The target is a Cupin 2 conserved barrel domain protein from Kineococcus: MGTGRARPAQEFAEPAGPWVPAPAPARGVWNRVLGGEGDDAALLQRYEPGGTSGTEVLRHEHWEEVYVLSGALTDLTSGVVATAGTYAFRPPGMPHGPYRSEGGWEALVTTCPAAATTRPAAAD

The starting binder is a nanobody (VHH): QVQLVESGGGLVQAGGSLRLSCAASGSISGPFIMGWYRQAPGKERELVAAITSDDITLYADSVKGRFTISRDNAKNTVYLQMNSLKPEDTAVYYCNFRPMRVNVPPSEIDNYWGKGTPVTVSS

Modelled complex:
Amino acid sequence: MGTGRARPAQEFAEPAGPWVPAPAPARGVWNRVLGGEGDDAALLQRYEPGGTSGTEVLRHEHWEEVYVLSGALTDLTSGVVATAGTYAFRPPGMPHGPYRSEGGWEALVTTCPAAATTRPAAAD
Amino acid sequence: QVQLVESGGGLVQAGGSLRLSCAASGSISGPFIMGWYRQAPGKERELVAAITSDDITLYADSVKGRFTISRDNAKNTVYLQMNSLKPEDTAVYYCNFRPMRVNVPPSEIDNYWGKGTPVTVSS
């Protein structure tokens, strides 16, 4: 039927949904959906002190944006340490991580389906 | 600039042990990650184990419990103790050094690799 995002409009409100643990192999990583679902969503992501995504480089089949709210997250292959006020944009299939946070970290994450996008390619 | 000197690879029978060493030298300041990657023929290079300059360790699931990464007191040499070796551990093992940099894109962070040390595990 439709070819775009069917997510309804939202107004300013405190988040209501639960914190849900990220699946194995992640440890100490939590997601809280702000709106949407699946690969068409906005969520808060939190790493507890000592939290990790696991040992594998991550790849996913959606567009992803990340804006860091607090703490520090280390990319164990690139050496990048991401702290508050920084931003990442990832096209589908982009390798990144794995990650660890010694002291904790939190970010806003948004996802968009690869097939539904009208955005320019990331190389623009 | 960082130079990495690897040693300890070789041929070993299944069930045996090897200890790999990697000495880093040069301009080393600030926090860093050192570790070991491996690449078997026809496979992608994969992380085996890593250790941060403040001794946080990370292991691939396939080696957990069999391999141990450690650093010496000078903190410029890392070791990989590989026990209970299996034929599927056969690969070229590469030492890696990567400085940690806050809020710097990956393309601006120098990444240093050793030349690799082959490990062959025979059945």
């Amino acid at each position: 039927m439709g070819t775009g995002r069917a997510r309804p409009a939202q107004e300013f409100a405190e988040p209501a949904g639960p914190w849900v643990p990220a699946p194995a192999p992640a440890r100490g990583v939590w997601n809280r959906v702000l709106g949407g679902e699946g690969d068409d969503a906005a969520l808060l992501q939190r790493y507890e002190p000592g939290g990790t995504s696991g040992t594998e480089v991550l790849r996913h089949e959606h567009w992803e944006e990340v804006y860091v709210l607090s703490g520090a997250l280390t990319d164990l292959t690139s050496g990048v340490v991401a702290t508050a006020g920084t931003y990442a944009f990832r096209p589908p299939g982009m390798p990144h991580g794995p990650y660890r946070s010694e002291g904790g970290w939190e970010a806003l994450v948004t996802t968009c389906p690869a097939a539904a996008t009208t955005r320019p390619a990331a190389a623009d | 600039q960082v130079q990495l000197v690897e040693s300890g690879g070789g041929l070993v029978q299944a069930g045996g042990s090897l200890r790999l060493s990697c000495a880093a030298s040069g301009s080393i300041s600030g926090p860093f990650i050192m570790g070991w990657y491996r690449q078997a023929p026809g496979k992608e290079r994969e992380l085996v184990a890593a250790i941060t300059s403040d001794d946080i360790t990370l292991y691939a699931d396939s080696v957990k419990g069999r391999f141990t990464i450690s650093r010496d007191n000078a903190k410029n040499t890392v070791y990989l103790q590989m026990n209970s070796l299996k034929p599927e551990d056969t690969a070229v093992y590469y030492c890696n050094f990567r400085p940690m940099r806050v809020n710097v894109p990956p393309s601006e962070i120098d990444n240093y690799w050793g030349k690799g040390t082959p490990v062959t595990v025979s059945s």

The site centres on target residues Thr74 to Thr83, two stretches of strand with adjoining loops. The binder's CDR3 pairs its backbone with target Gly79 and Val81, CDR1 touches target Leu76, and CDR2 reaches target Thr55, Arg100 and Glu102. Numbering is sequential along each chain and follows no antibody scheme.

All structures and outcomes here come from computation, not experiment. Each candidate is built from and compared with the baseline, the best design so far.

## Candidate 1: positions 100 and 101

Met100Val with Arg101Asp yields a binder predicted to grip far less firmly than the baseline. Met100 lies against target Thr74 and Val81, while Arg101 makes backbone hydrogen bonds to target Gly79 and Val81. The variant has no reliable pose, but a shorter, branched valine may fill the methionine's space poorly.

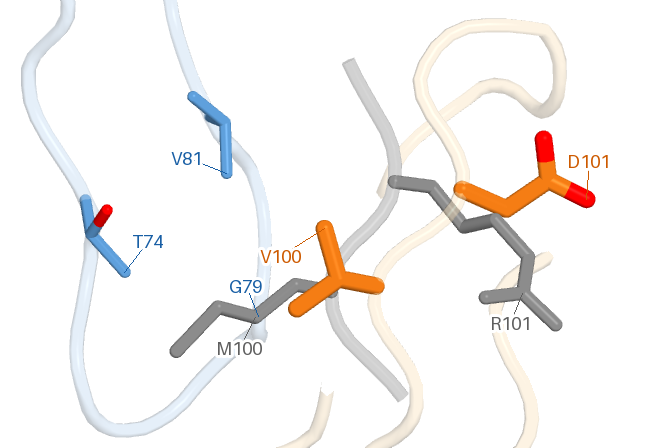
Met100Val and Arg101Asp are overlaid on the baseline pose near target Thr74, Gly79 and Val81, with old side chains gray, new ones orange and target residues blue. Throughout, dashed lines are the polar contacts of just the one model drawn; a bond that most other predictions lack is treated as absent in the text.

## Candidate 2: positions 58 and 103

Against the target, the Leu58Val, Asn103Ala variant is predicted to perform far worse than the baseline. Leu58 touches target Thr55 and Leu76, and Asn103 hydrogen-bonds to target Val81 and Thr83. The new contacts are uncertain, but alanine has no side-chain amide, so lost bonding to Thr83 is a plausible cost.

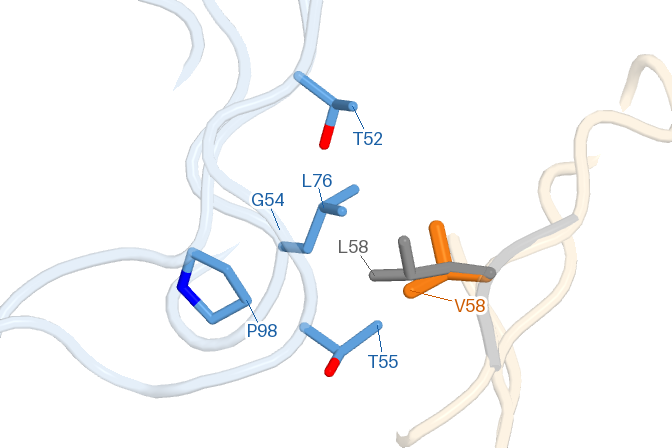
Leu58Val is overlaid on the baseline pose near target Thr55, Leu76 and Pro98.

## Candidate 3: positions 56 and 98

As for Ile56Gly with Arg98Gln, predicted binding ends up far worse. Ile56 rests on target Arg100, while Arg98 lies along target Thr77 to Gly79 and hydrogen-bonds to the Thr77 backbone. No dependable pose emerges, though glycine presumably gives up packing and loosens CDR2.

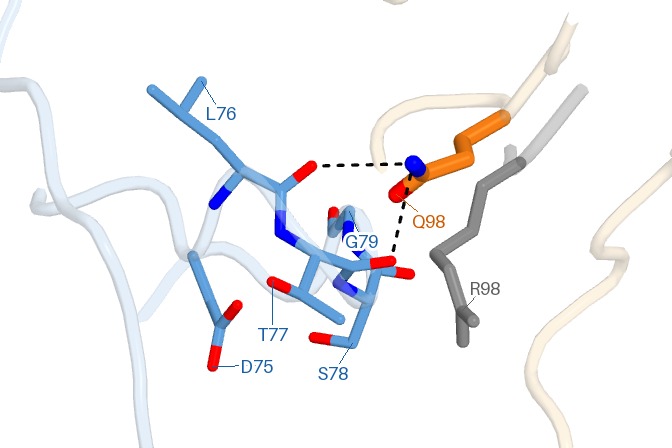
Arg98Gln is shown with target Asp75 to Gly79.

## Candidate 4: positions 33 and 102

In a word, the prediction for Ile33Val with Val102Ile is worse. Ile33 meets target Leu76, and Val102 meets target Val81. One substitution removes a carbon and the other adds one, which may upset a close fit, although the variant cannot be placed with confidence.

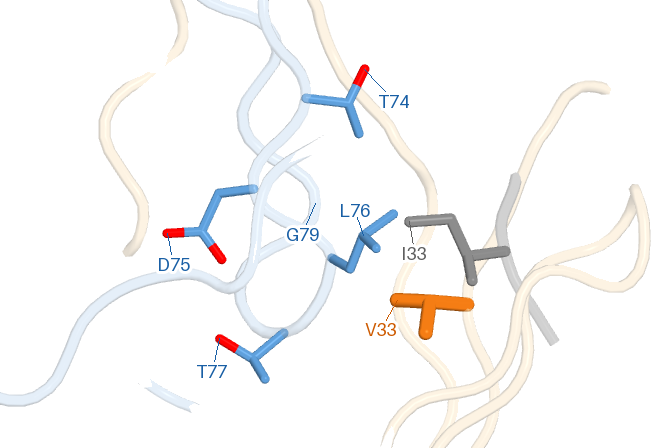
Ile33Val is shown with target Thr74 to Thr77 and Gly79.

## Candidate 5: positions 98 and 102

Under Arg98Lys and Val102Glu, the modelled interface becomes neither clearly stronger nor weaker. Lysine keeps the hydrogen bond to the target Thr77 backbone but loses contact with Gly79. Glutamate still touches target Val81 and also reaches Thr83. Loss and gain may cancel, or both may be small. The starting design remains the baseline.

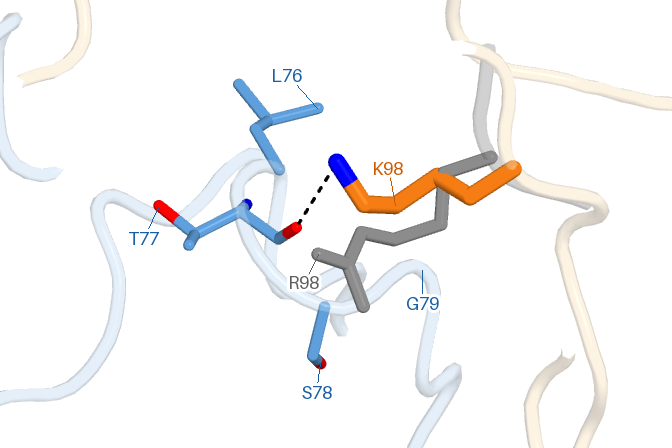
Arg98Lys is shown with target Leu76 to Gly79.

## Candidate 6: positions 59, 100 and 106

Combining Tyr59His, Met100Trp and Pro106Leu yields a binder expected to grip far less firmly. In the baseline, Tyr59 only grazes target Thr55, Met100 covers target Thr74 and Val81, and Pro106 sits against target Ser78 and Val80. The new geometry is unresolved. Tryptophan may be too bulky, and losing proline may relax a useful bend in CDR3.

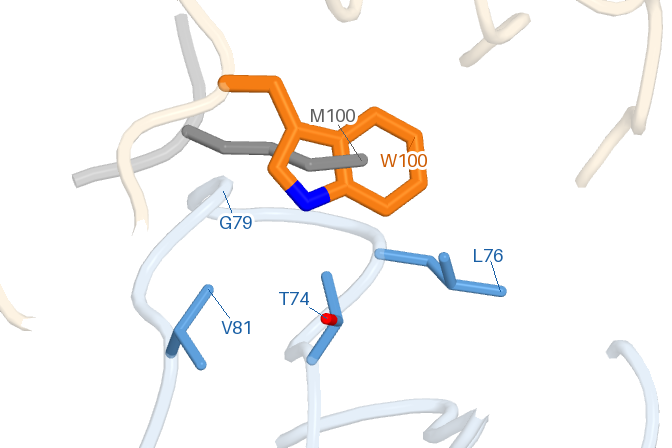
Met100Trp is shown with target Thr74, Leu76, Gly79 and Val81.

## Candidate 7: positions 98, 101 and 104

The Arg98Leu, Arg101Gln, Val104Gly variant is computed to perform far worse than the baseline. Leucine cannot reproduce Arg98's hydrogen bond to target Thr77. However, Arg101 bonds through backbone atoms that glutamine retains, and Val104 scarcely reaches target Val80. Without a trustworthy pose the cause stays open, though glycine could make the loop too flexible.

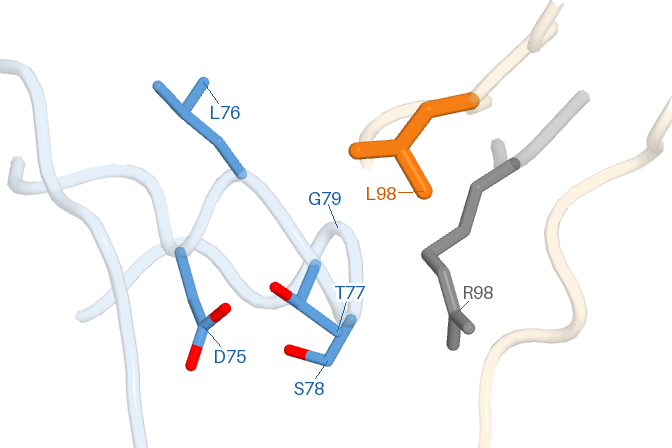
Arg98Leu is shown with target Asp75 to Gly79.

## Candidate 8: positions 54, 56 and 101

With Asp54Thr, Ile56Leu and Arg101Lys, the nanobody is predicted to bind about as well as before. Threonine replaces a like-charge encounter with target Glu102 by a hydrogen bond. Leu56 keeps contact with target Arg100 and adds Glu102, while Lys101 preserves the backbone pairing. These contacts look favorable and do not explain the lack of gain. The baseline stands.

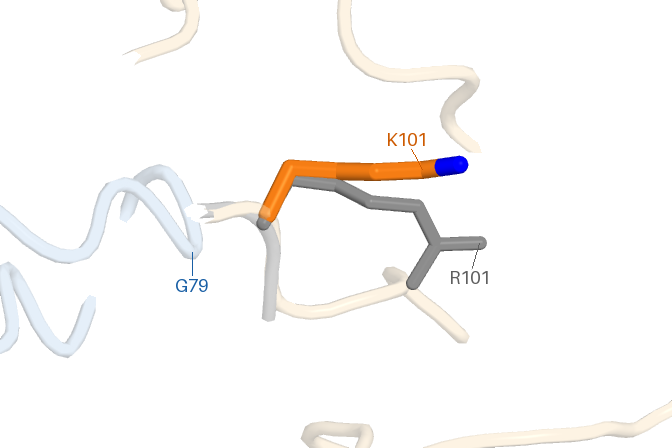
Arg101Lys is shown with target Gly79.

## Candidate 9: positions 33, 98 and 102

Summed up briefly, the prediction for Ile33Val, Arg98Leu and Val102Pro is far worse. The original residues touch target Leu76, Thr77 to Gly79, and Val81, respectively, and their replacements cannot be reliably located. Proline is a reasonable suspect, since it constrains the chain between binder Arg101 and Asn103, which both pair with the target backbone.

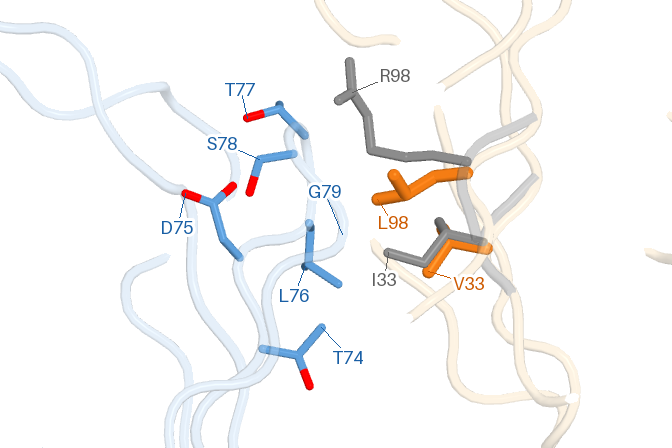
Arg98Leu and Ile33Val are overlaid on the baseline pose near target Thr74 to Gly79.

## Candidate 10: positions 58 and 102

Under Leu58Pro and Val102Ile, the interface is expected to become far weaker. Leu58 contacts target Thr55 and Leu76, and Val102 contacts target Val81, but the variant gives no credible pose for comparison. Val102Ile also accompanies the loss in candidate 4, which casts suspicion on it without isolating its effect.

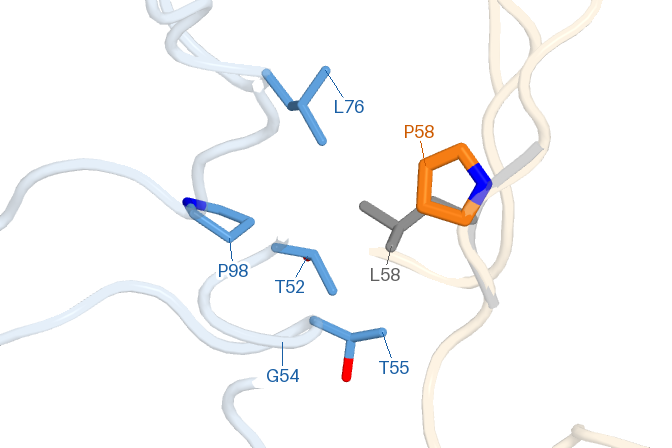
Leu58Pro is overlaid on the baseline pose near target Thr55, Leu76 and Pro98.

## Candidate 11: positions 56, 98 and 102

Together, Ile56Tyr, Arg98Leu and Val102Tyr yield a binder predicted to grip far more firmly than the baseline. Tyr56 keeps the contact with target Arg100, adds Leu76 and hydrogen-bonds to Thr52. Nearby, binder Asp54 gains a salt bridge to target Arg100. Leu98 gives up arginine's hydrogen bond but still covers target Thr77 to Gly79, and Tyr102 extends from target Val81 to Thr83.

The tyrosines plausibly help by spreading broad rings over more surface, with one hydroxyl finding a polar partner. Arg98Leu also appears in two heavy losses, so its companions seem to matter. All three substitutions enter the baseline.

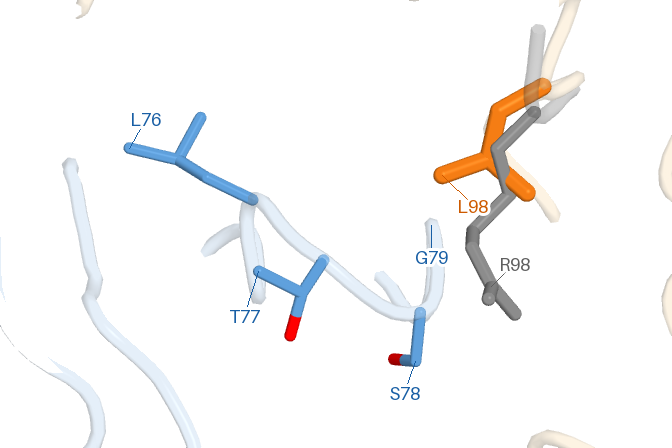
Arg98Leu is shown with target Leu76 to Gly79.

## Candidate 12: positions 98 and 100

Against the target, the Leu98Ile, Met100Leu variant is predicted to perform better than the baseline. Ile98 only brushes target Thr77 to Gly79, where leucine lay closely. Leu100 keeps methionine's contacts with target Thr74 and Val81 and adds Gly79. A better fit from the less flexible leucine at 100 may outweigh looser packing at 98. Both substitutions are carried forward.

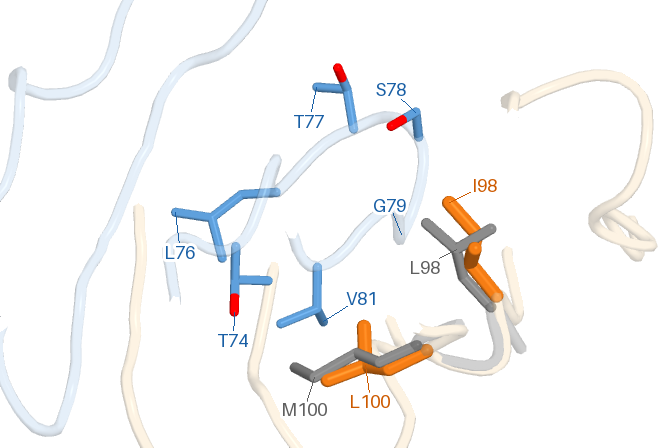
Met100Leu and Leu98Ile are shown with target Thr74, Leu76 to Gly79, and Val81.

## Candidate 13: positions 54, 58 and 102

As for Asp54Tyr, Leu58Thr and Tyr102Phe, computed binding ends up far worse. Tyrosine cannot keep Asp54's salt bridge to target Arg100. Threonine brings polarity where Leu58 meets target Thr55, Leu76 and Pro98, and phenylalanine removes the hydroxyl from the ring lying on target Val81 and Thr83. With the pose uncertain, any of these could contribute.

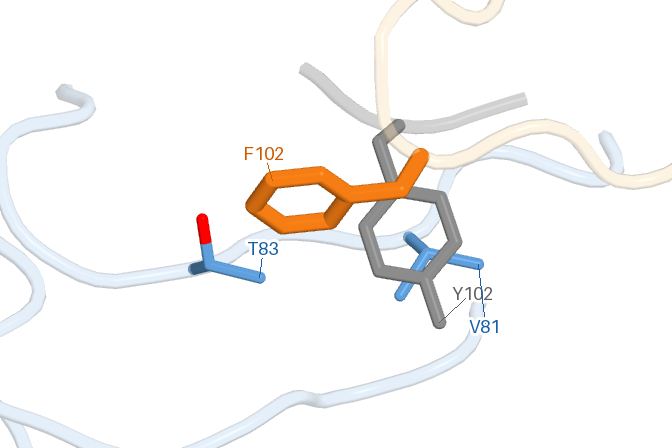
Tyr102Phe is overlaid on the baseline pose near target Val81 and Thr83.

## Candidate 14: positions 54 and 100

In short, the prediction for Asp54Glu with Leu100Trp is far worse. Glutamate keeps the charge that pairs with target Arg100 but holds it farther out. Tryptophan must fit where Leu100 meets target Thr74, Gly79 and Val81. No reliable pose confirms crowding, but that reading agrees with candidate 6. Neither substitution is kept.

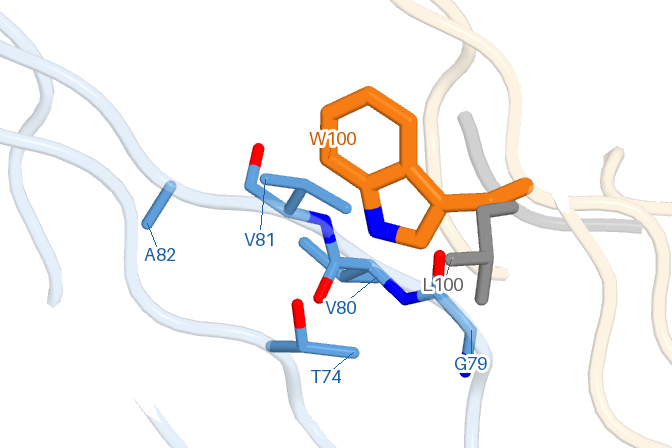
Leu100Trp is overlaid on the baseline pose near target Thr74 and Gly79 to Ala82.

## Candidate 15: positions 58 and 98

Under Leu58Pro and Ile98Leu, the interface is predicted to become stronger. Leu98 restores close packing along target Thr77 to Gly79. Pro58 keeps target Thr55 but loses Leu76 and Pro98, while binder Asp54 now rests against target Glu102. The restored packing may drive the gain, and proline is evidently tolerated in this setting despite candidate 10. Both substitutions are kept.

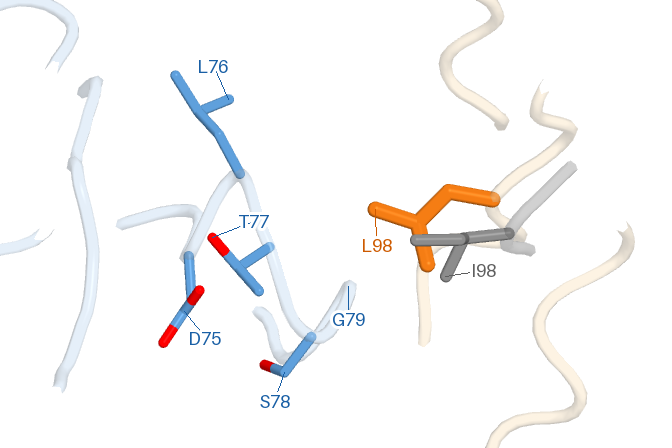
Ile98Leu is shown with target Asp75 to Gly79.

## What the predictions favor

Candidate 15 is the best design overall, with far better predicted binding than the start. It carries Ile56Tyr, Leu58Pro, Arg98Leu, Met100Leu and Val102Tyr, and its interface is confidently modelled.

Its sequence is: QVQLVESGGGLVQAGGSLRLSCAASGSISGPFIMGWYRQAPGKERELVAAITSDDYTPYADSVKGRFTISRDNAKNTVYLQMNSLKPEDTAVYYCNFLPLRYNVPPSEIDNYWGKGTPVTVSS

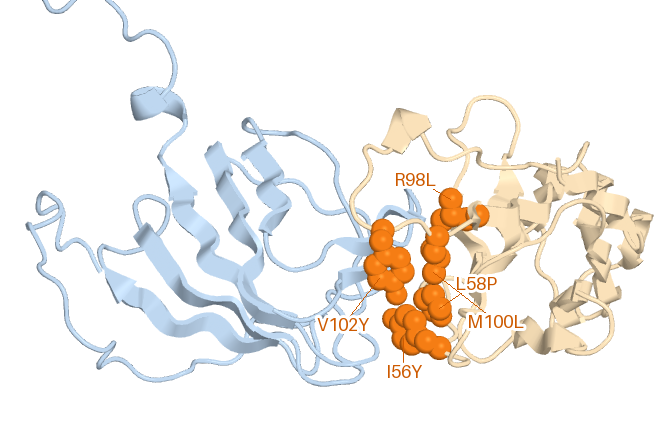
The final complex shows the target in pale blue and the binder in pale orange, with side chains that differ from the start as orange spheres.

The predictions favor a CDR3 that pairs with the backbone of target Gly79 and Val81 through binder positions 101 and 103, with Asn103 also bonding to target Thr83. Around this pairing they favor medium-sized aliphatic side chains, leucine at both 98 and 100, and a tyrosine at 102 spanning target Val81 and Thr83. Binder Ile33 covers target Leu76, while Pro106 and Ile109 cover target Val80. In CDR2, the favored combination has Tyr56 bonding to target Thr52 and Asp54 pairing with target Arg100, with leucine or proline at 58.

The predictions argue against tryptophan at binder position 100, proline or isoleucine at 102, glycine at 56 or 104, and loss of the Asn103 amide. Each appears only alongside other substitutions, so these cautions remain inferences.